# Mutating a minibinder against the ParE toxin

The target is the ParE toxin of the type II toxin-antitoxin system parDE.

Target sequence: MYQIFTANPKTEKILRKNIEFKQEIKNKLDKLKENPYKANNAHTLHGELKGKWTCWLGANIRAIYTINEKEKLIIIEAVGTHKIY

Starting binder sequence: NGKKYKKVSAKEAGRLLRKIVAASRAGSPAADKYVKELMQYLDPEDQAEFRFAAKSYRIAVEKSGVNSAAAKFYLELMKKVHAKNWGPIDIQ

Co-folded model of the target and the binder:
Amino acid sequence: MYQIFTANPKTEKILRKNIEFKQEIKNKLDKLKENPYKANNAHTLHGELKGKWTCWLGANIRAIYTINEKEKLIIIEAVGTHKIY
Amino acid sequence: NGKKYKKVSAKEAGRLLRKIVAASRAGSPAADKYVKELMQYLDPEDQAEFRFAAKSYRIAVEKSGVNSAAAKFYLELMKKVHAKNWGPIDIQ
């Protein structure tokens, strides 16, 4: 089971607000903790974001994150609409 | 440029950051005091970044230990704010 941390205060605020109002997003995050490589259409990014992952959280919201497999850690760097790319 | 925050030497800012880290590792509430002191020398954007990093570091140390990846990640965030304002600092 992975632990989720956020990389910055903007992402933390956005994530907390969406969890408070949207059970779907909370459920998607729980699935991400189970398998950050496959859950929620997870896939790797390219270009400037090479080495990072993205997935859907629902409600037109996606996340950009990195995975530390040794420590079972997911670090979410951005949450929002398609503009986060 | 119109900034209204106090100035401090890189050496003194570094000593304060080391106090924050040490207090956080000890679970001491003194960490909050040192964080507030250091923030006096930062602009509002860096204050928000530093406050987040310091709070998250303390939680990560408490939950997962000093040597956890989470604690190391948030330590690096604090060190980045320091580096932007005063240059790199070596804290392990």
């Amino acid at each position: 089971m992975y632990q989720i941390f956020t990389a910055n205060p903007k992402t933390e605020k956005i994530l907390r607000k969406n969890i408070e109002f949207k059970q779907e997003i909370k459920n998607k995050l729980d699935k991400l903790k189970e398998n950050p490589y496959k859950a929620n259409n997870a896939h790797t990014l390219h270009g400037e974001l090479k080495g990072k992952w993205t997935c859907w959280l629902g409600a037109n919201i996606r996340a950009i994150y990195t995975i530390n497999e040794k420590e079972k850690l997911i670090i979410i760097e951005a949450v929002g609409t398609h503009k986060i790319y | 440029n119109g900034k209204k925050y106090k100035k401090v030497s890189a050496k003194e800012a570094g000593r304060l950051l080391r106090k924050i880290v040490a207090a956080s590792r000890a679970g001491s509430p003194a960490a909050d005091k040192y964080v507030k002191e250091l923030m006096q020398y930062l602009d509002p954007e860096d204050q928000a970044e530093f406050r987040f990093a310091a709070k998250s570091y303390r939680i990560a140390v408490e939950k997962s230990g000093v040597n956890s990846a989470a604690a190391k990640f948030y330590l690096e965030l604090m060190k980045k704010v320091h580096a932007k304002n005063w240059g790199p600092i070596d804290i392990q």

All structures and binding outcomes described here come from computational prediction, not from measurement.

## Mutant 1: Phe52 to Met and Ala69 to Lys

Are Phe52 to Met and Ala69 to Lys tolerated in the binder without loss of predicted affinity?

Prediction: No, computed affinity is lost. In the parent sequence, meaning the best design so far, Phe52 on helix 3 rests against target Ala7, Asn8, Pro9 and Glu12, while Ala69 on helix 4 meets target Glu71. The mutant has no reliable bound structure, and this pair alone cannot show which mutation is responsible. Neither is kept.

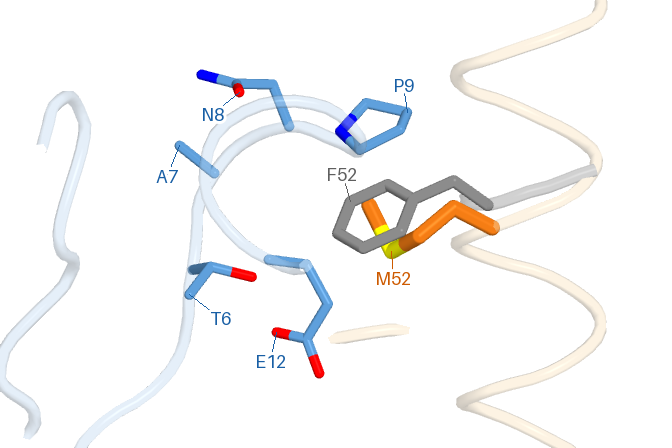
Phe52 to Met beside target Thr6 through Pro9 and Glu12, with the old side chain in gray, the new one in orange and target residues in blue. Throughout, dashed lines are the polar contacts of just the one model drawn; the description keeps to bonds found in a majority of the models.

## Mutant 2: Phe52 to Met

Is Phe52 to Met alone expected to enhance or reduce affinity?

Prediction: It is expected to reduce affinity, so the parent sequence stands. Methionine is hydrophobic too, but it puts a flexible chain where a flat ring lay against the target's Ala7 to Pro9 stretch. Shape may therefore matter here, although the mutant's placement is too uncertain to confirm it.

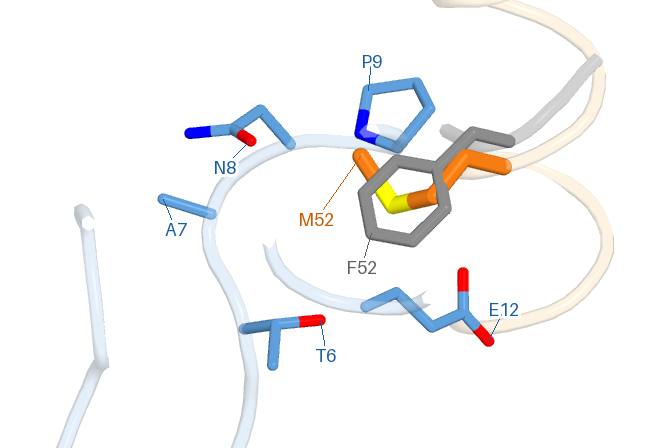
Phe52 to Met near target Ala7, Asn8, Pro9 and Glu12.

## Mutant 3: Ala69 to His and Tyr74 to Asn

Is modelled binding preserved, improved or reduced following Ala69 to His and Tyr74 to Asn?

Prediction: Reduced, and both are dropped. Binder Tyr74, on helix 4, lies against target Phe5 and hydrogen bonds to the backbone of target Thr6. Asparagine removes that ring, while histidine adds bulk beside target Glu71. Either could be costly, and no dependable structure emerges to separate them.

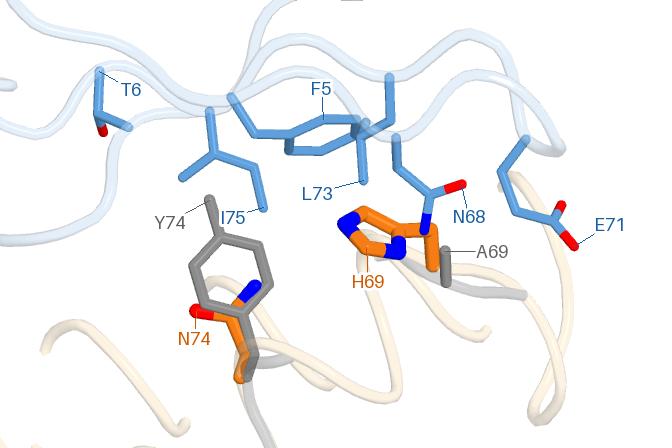
Ala69 to His and Tyr74 to Asn, overlaid on the parent's pose, with target Phe5, Thr6 and Glu71.

## Mutant 4: Phe52 to Asn

Would Phe52 to Asn give a stronger or weaker predicted binder?

Prediction: Weaker, so it is not adopted. Asparagine offers hydrogen bonding groups but much less surface to lay against target Pro9 and its neighbours. The new contacts are unresolved, yet the outcome suggests that polarity alone cannot make up for the ring.

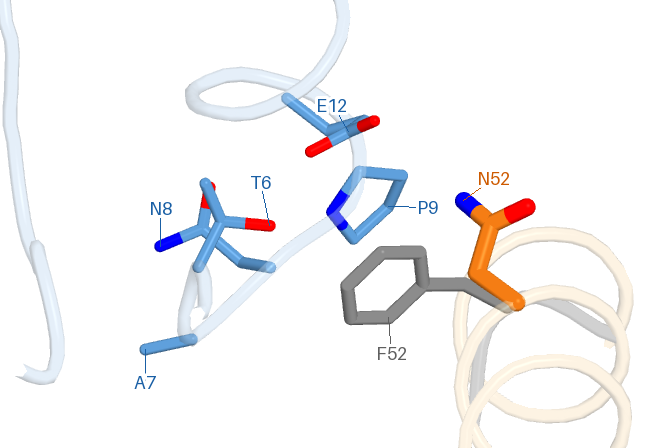
Phe52 to Asn, superimposed on the parent's pose, with target Thr6 through Pro9 and Glu12.

## Mutant 5: Ser64 to Tyr

Should Ser64 to Tyr go into an affinity-maturation round?

Prediction: Optional; computed binding seems about the same, and the parent sequence keeps serine. Binder Ser64, on helix 3, only grazes target Gln3, whereas tyrosine settles against both Gln3 and Phe5 of the target strand. The contacts do not explain why this added packing brings no clear benefit.

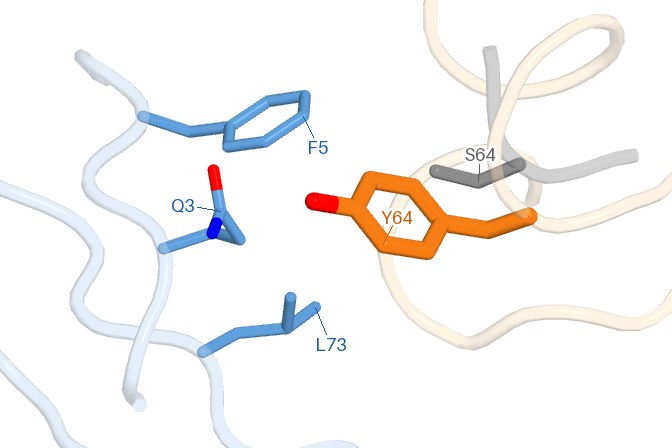
Ser64 to Tyr with target Gln3, Phe5 and Leu73.

## Mutant 6: Tyr74 to Ser

Is Tyr74 to Ser tolerated without loss of modelled affinity?

Prediction: No, predicted affinity falls, and the mutation is discarded. Serine retains a hydroxyl but is probably too short to cover target Phe5 as the tyrosine ring does. Lost aromatic packing is a reasonable inference, though the mutant cannot be placed on the target with confidence.

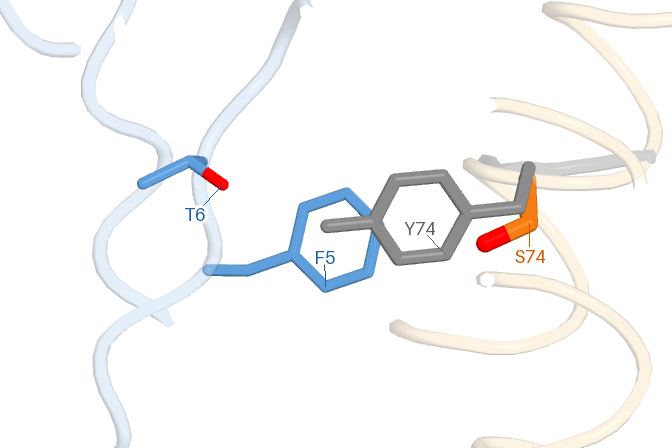
Tyr74 to Ser opposite target Phe5 and Thr6.

## Mutant 7: Tyr74 to Ile and Leu77 to Phe

Are Tyr74 to Ile and Leu77 to Phe together expected to enhance or reduce affinity?

Prediction: They are expected to reduce it, and neither carries forward. Isoleucine replaces the ring facing target Phe5 with a shorter, branched group. One turn along helix 4, phenylalanine enlarges a residue that only brushes target Ala7. Both are hydrophobic, so a poor fit is plausible, but the bound arrangement is uncertain.

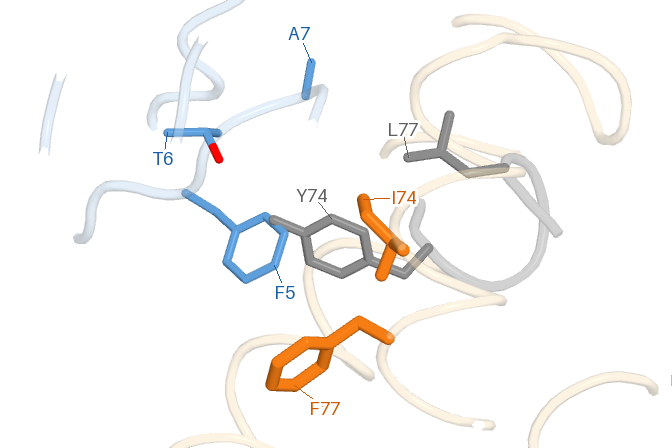
Tyr74 to Ile and Leu77 to Phe with target Phe5, Thr6 and Ala7.

## Mutant 8: Phe52 to Tyr and Leu77 to His

Is predicted binding preserved, improved or reduced following Phe52 to Tyr and Leu77 to His?

Prediction: Reduced, leaving the parent sequence unchanged. Both original residues border target Ala7. Tyrosine keeps the ring at binder position 52 but lengthens it by a hydroxyl, and histidine brings a polar ring to position 77. With no trustworthy pose and neither mutation tested alone, the cause stays open.

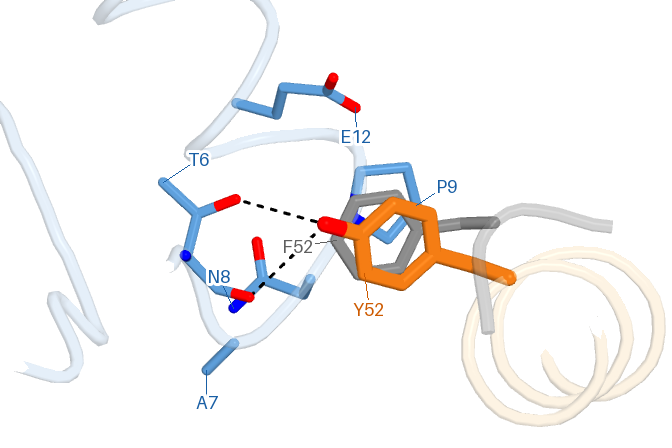
Phe52 to Tyr beside target Thr6 through Pro9 and Glu12.

## Mutant 9: Phe52 to Ser and Ala70 to Leu

If Phe52 to Ser and Ala70 to Leu were made, would you expect a stronger or weaker binder?

Prediction: A weaker one is expected, and the pair is set aside. Serine gives up most of the surface that meets the target around Pro9. Binder Ala70, on helix 4, already touches target Phe5 and Leu73, so leucine may crowd them. Both explanations rest on the parent's contacts, since the mutant's are undetermined.

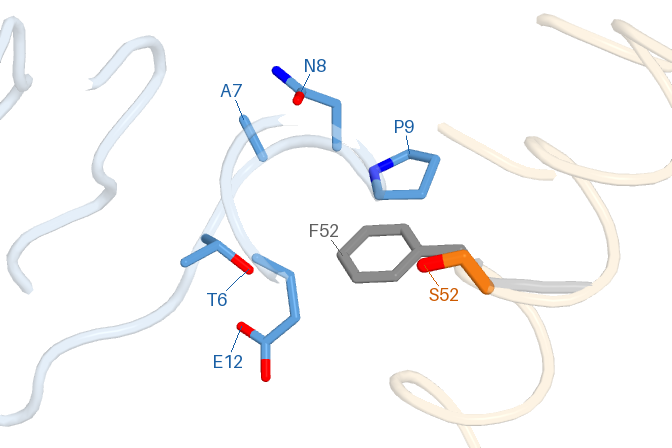
Phe52 to Ser, laid over the parent's pose, with target Ala7, Asn8, Pro9 and Glu12.

## Mutant 10: Leu77 to Arg

Does Leu77 to Arg belong in an affinity-maturation round?

Prediction: No; it seems to undermine modelled binding. Binder Leu77 makes only glancing contact with target Ala7, so lost packing hardly explains the result. The long, charged arginine may be difficult to accommodate beside this target loop, but there is no reliable complex in which to check.

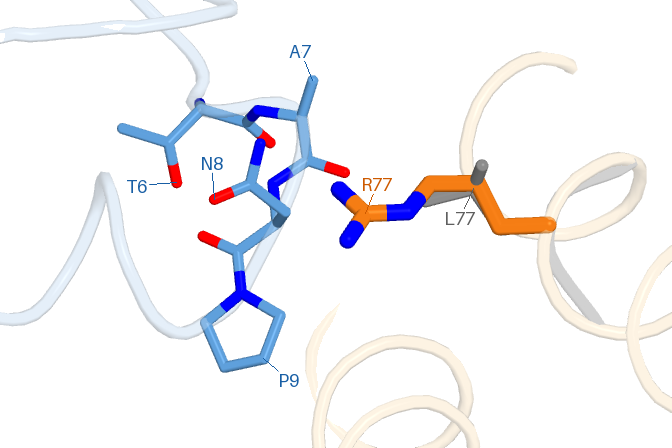
Leu77 to Arg, overlaid on the parent's pose, with target Thr6 through Pro9.

## Mutant 11: Ala70 to Phe

Can the binder take Ala70 to Phe without losing predicted affinity?

Prediction: No, computed affinity drops, and alanine stays. Its methyl group sits against target Phe5 and Leu73, both strand residues. The mutant finds no well-defined pose, which is consistent with a ring being too large for that space, however well it matches the hydrophobic surroundings.

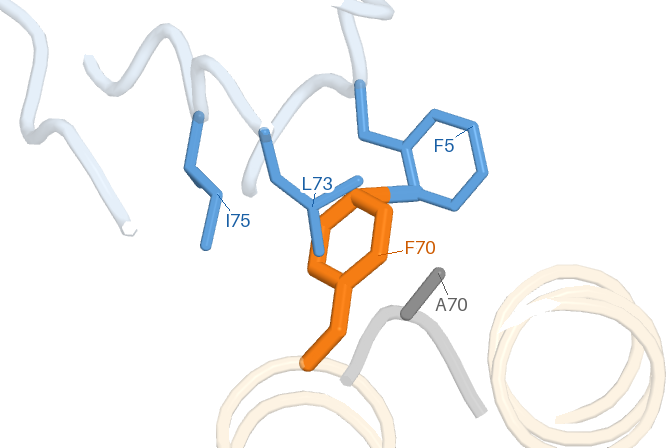
Ala70 to Phe with target Phe5, Leu73 and Ile75.

## Mutant 12: Glu49 to Phe and Ala69 to Arg

Is combining Glu49 to Phe with Ala69 to Arg expected to be affinity-enhancing or affinity-reducing?

Prediction: It is expected to be reducing, and neither is retained. Binder Glu49, on helix 3, leans on target Pro9, and binder Ala69 on target Glu71. A ring against proline and a positive charge near glutamate both sound favorable, but no credible pose supports either pairing. The contacts leave this loss unexplained.

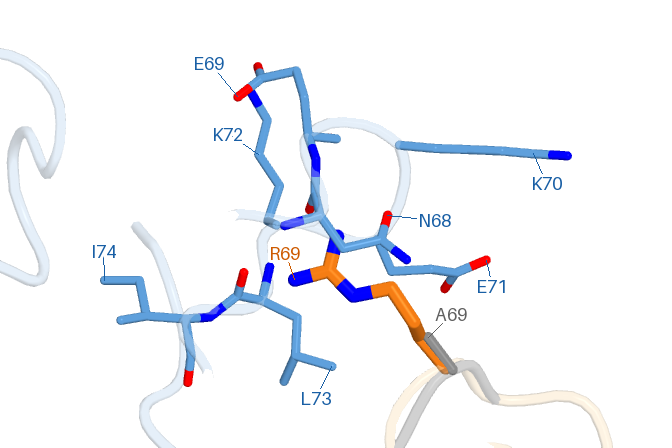
Ala69 to Arg, superimposed on the parent's pose, with target Asn68 through Ile74.

## Mutant 13: Ala70 to Trp

Is computed binding preserved, improved or reduced after Ala70 to Trp?

Prediction: Reduced, so the parent sequence holds. Tryptophan puts an even larger ring system than phenylalanine where alanine meets target Phe5 and Leu73, and the binder's placement is again uncertain. Two single mutations now suggest that this site has little room to spare.

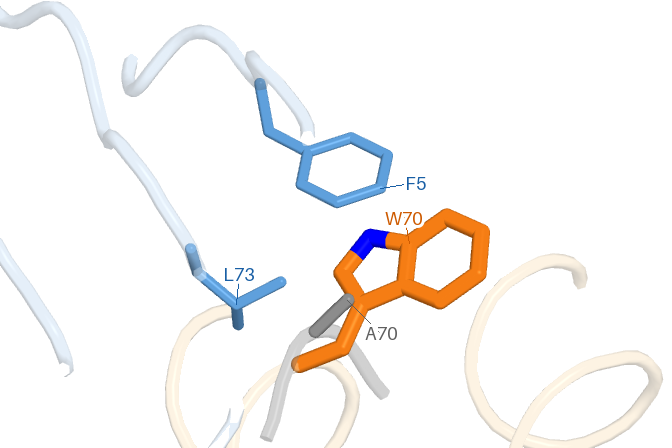
Ala70 to Trp beside target Phe5 and Leu73.

## Mutant 14: Phe52 to His

Would you expect Phe52 to His to make a stronger or weaker binder?

Prediction: A stronger one is expected, and this mutant becomes the parent sequence. Histidine preserves the packing against target Ala7, Asn8, Pro9 and Glu12 and adds a hydrogen bond to target Thr6. Elsewhere, binder Lys55 gains a salt bridge with target Glu12, and the backbone of binder Ala69 hydrogen bonds to target Glu71. Histidine probably suits this partly polar surface because it combines a flat ring, which methionine and asparagine lack, with hydrogen bonding nitrogens, which phenylalanine lacks.

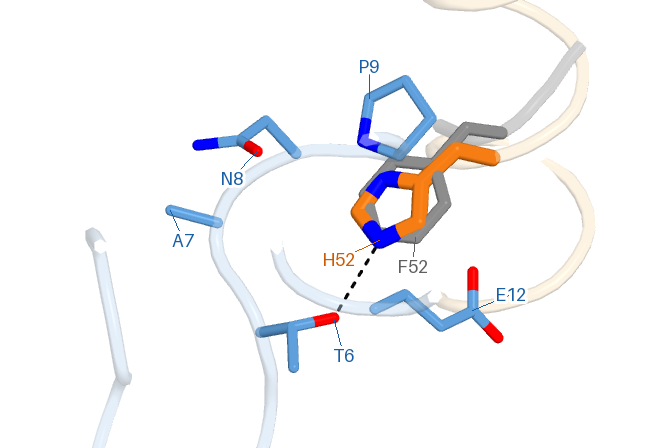
Phe52 to His with target Thr6 through Pro9 and Glu12.

## Mutant 15: Tyr74 to Phe

Should Tyr74 to Phe be included in an affinity-maturation round?

Prediction: Yes; it seems to boost predicted binding greatly, and it joins His52 in the parent sequence. The ring still lies on target Phe5, but the hydrogen bond to the target Thr6 backbone is gone. Binder Ala69 also loses its packing against target Glu71, and binder Lys55 comes near the similarly charged target Arg16. These changes do not account for so large a gain. One possibility is that the hydroxyl costs more to bury than its hydrogen bond repays, while the ring does the useful work.

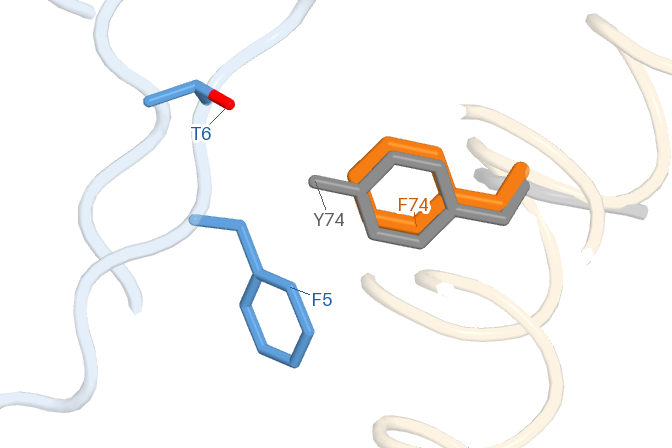
Tyr74 to Phe opposite target Phe5 and Thr6.

## Mutant 16: Ser64 to Met and Leu77 to Asn

Are Ser64 to Met and Leu77 to Asn tolerated without loss of computed affinity?

Prediction: Yes, and predicted affinity even improves, so both enter the parent sequence. Binder Ser64 has no persistent contact in the preceding parent, whereas methionine reaches target Gln3, Phe5, Glu71 and Leu73. Asparagine turns a faint touch on target Ala7 into a hydrogen bond with its backbone. In addition, binder Ala48 meets target Pro9, binder His52 bonds to the target Asn8 backbone, and binder Phe74 extends onto target Ala7. A flexible hydrophobic chain plausibly suits the strand surface, and a short amide the loop, but neither mutation can be credited separately.

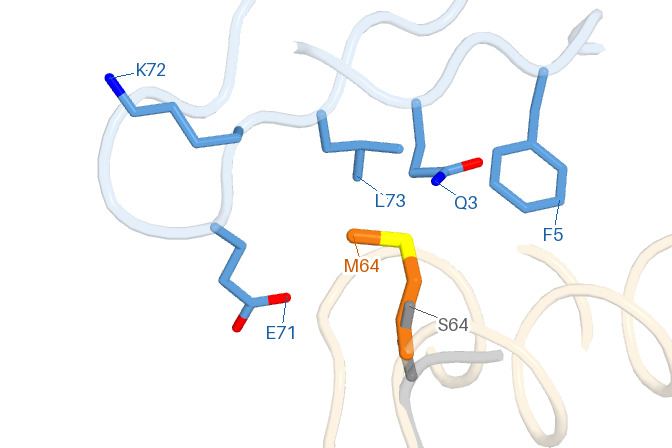
Ser64 to Met with target Gln3, Phe5, Glu71, Lys72 and Leu73.

## Mutant 17: Phe74 to Pro

Is Phe74 to Pro expected to raise or lower affinity?

Prediction: It is expected to lower it sharply, and phenylalanine stays. Binder Phe74 covers target Phe5, Thr6 and Ala7, while proline makes no lasting contact. Binder Phe73 picks up target Phe5 and Thr6, but the binder's helix 3 loses the Ala48 contact with target Pro9, the His52 bond to the target Thr6 backbone and the Lys55 salt bridge with target Glu12. Proline removes the ring and cannot donate a helical hydrogen bond, so it may distort helix 4 and shift the wider interface.

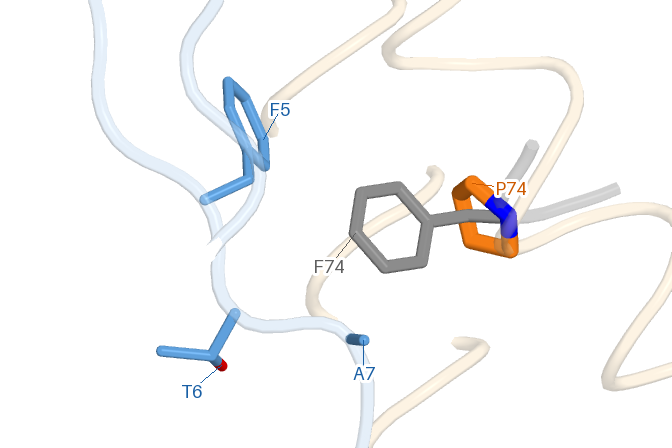
Phe74 to Pro with target Phe5, Thr6 and Ala7.

## Mutant 18: His52 to Gln and Ala60 to Trp

Is modelled binding preserved, improved or reduced following His52 to Gln and Ala60 to Trp?

Prediction: Greatly reduced, and both are rejected. Binder His52 hydrogen bonds to target Thr6 and Asn8 while packing around Pro9, and glutamine may be unable to do both jobs without a ring. Binder Ala60, also on helix 3, abuts target Phe5, where tryptophan could clash. The mutant has no dependable pose, and the loss cannot be divided between the two.

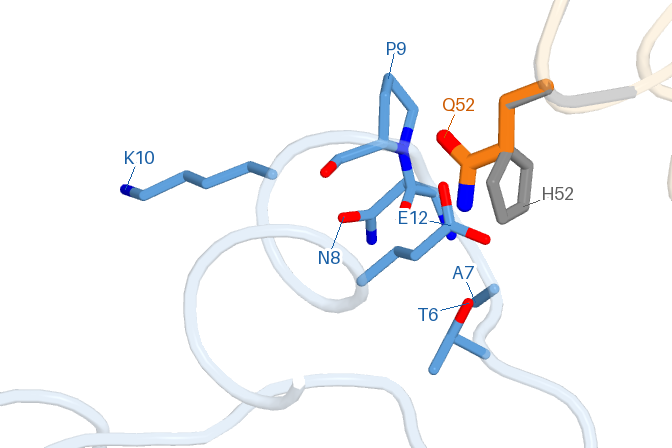
His52 to Gln, laid over the parent's pose, with target Thr6 through Lys10 and Glu12.

## The final sequence and what ParE wants from a binder

The best design overall is mutant 16, which carries Phe52 to His, Ser64 to Met, Tyr74 to Phe and Leu77 to Asn. It is predicted to bind far better than the starting design, with a confidently modelled interface.

Final binder sequence: NGKKYKKVSAKEAGRLLRKIVAASRAGSPAADKYVKELMQYLDPEDQAEFRHAAKSYRIAVEKMGVNSAAAKFFLENMKKVHAKNWGPIDIQ

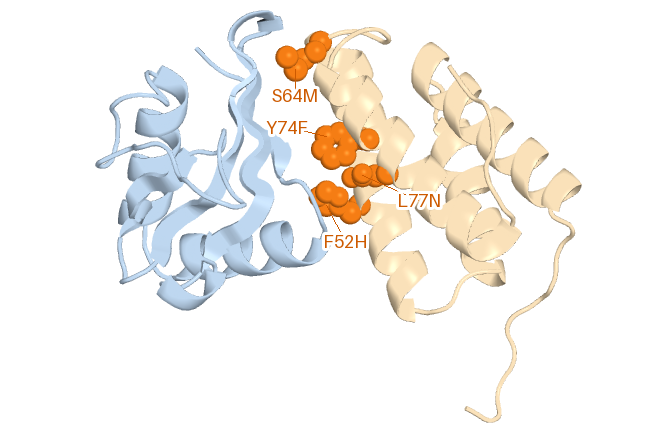
The whole final complex, with the target in pale blue, the binder in pale orange and side chains that differ from the start as orange spheres.

The predictions favor a binder whose helices 3 and 4 cover two adjoining target surfaces. The first is the hydrophobic strand patch of Phe5, Leu73 and Ile75. Here binder position 74 does best with a plain aromatic ring, supported by Phe73 against target Ala7 and Ile75 and by Ile59 against target Phe5. Small alanines at binder positions 60 and 70 sit close to that same Phe5. Methionine at binder position 64 extends the coverage, though its benefit is seen only together with Asn77.

The second surface runs from target Thr6 through the loop to Pro9 and Glu12, and here the predictions favor compact side chains that can hydrogen bond to the backbone. Binder His52 supplies both a ring and polar contacts, and Asn77 bonds to target Ala7. Binder Ala48 and Glu49 rest on target Pro9, while Lys55 pairs with target Glu12.

The predictions argue against giving up the ring at binder position 52 or 74, and against proline at 74, large aromatics at 70 and arginine at 77. Larger residues at 49, 60 and 69 fare poorly too, but appear only in double mutants, so those warnings are less certain.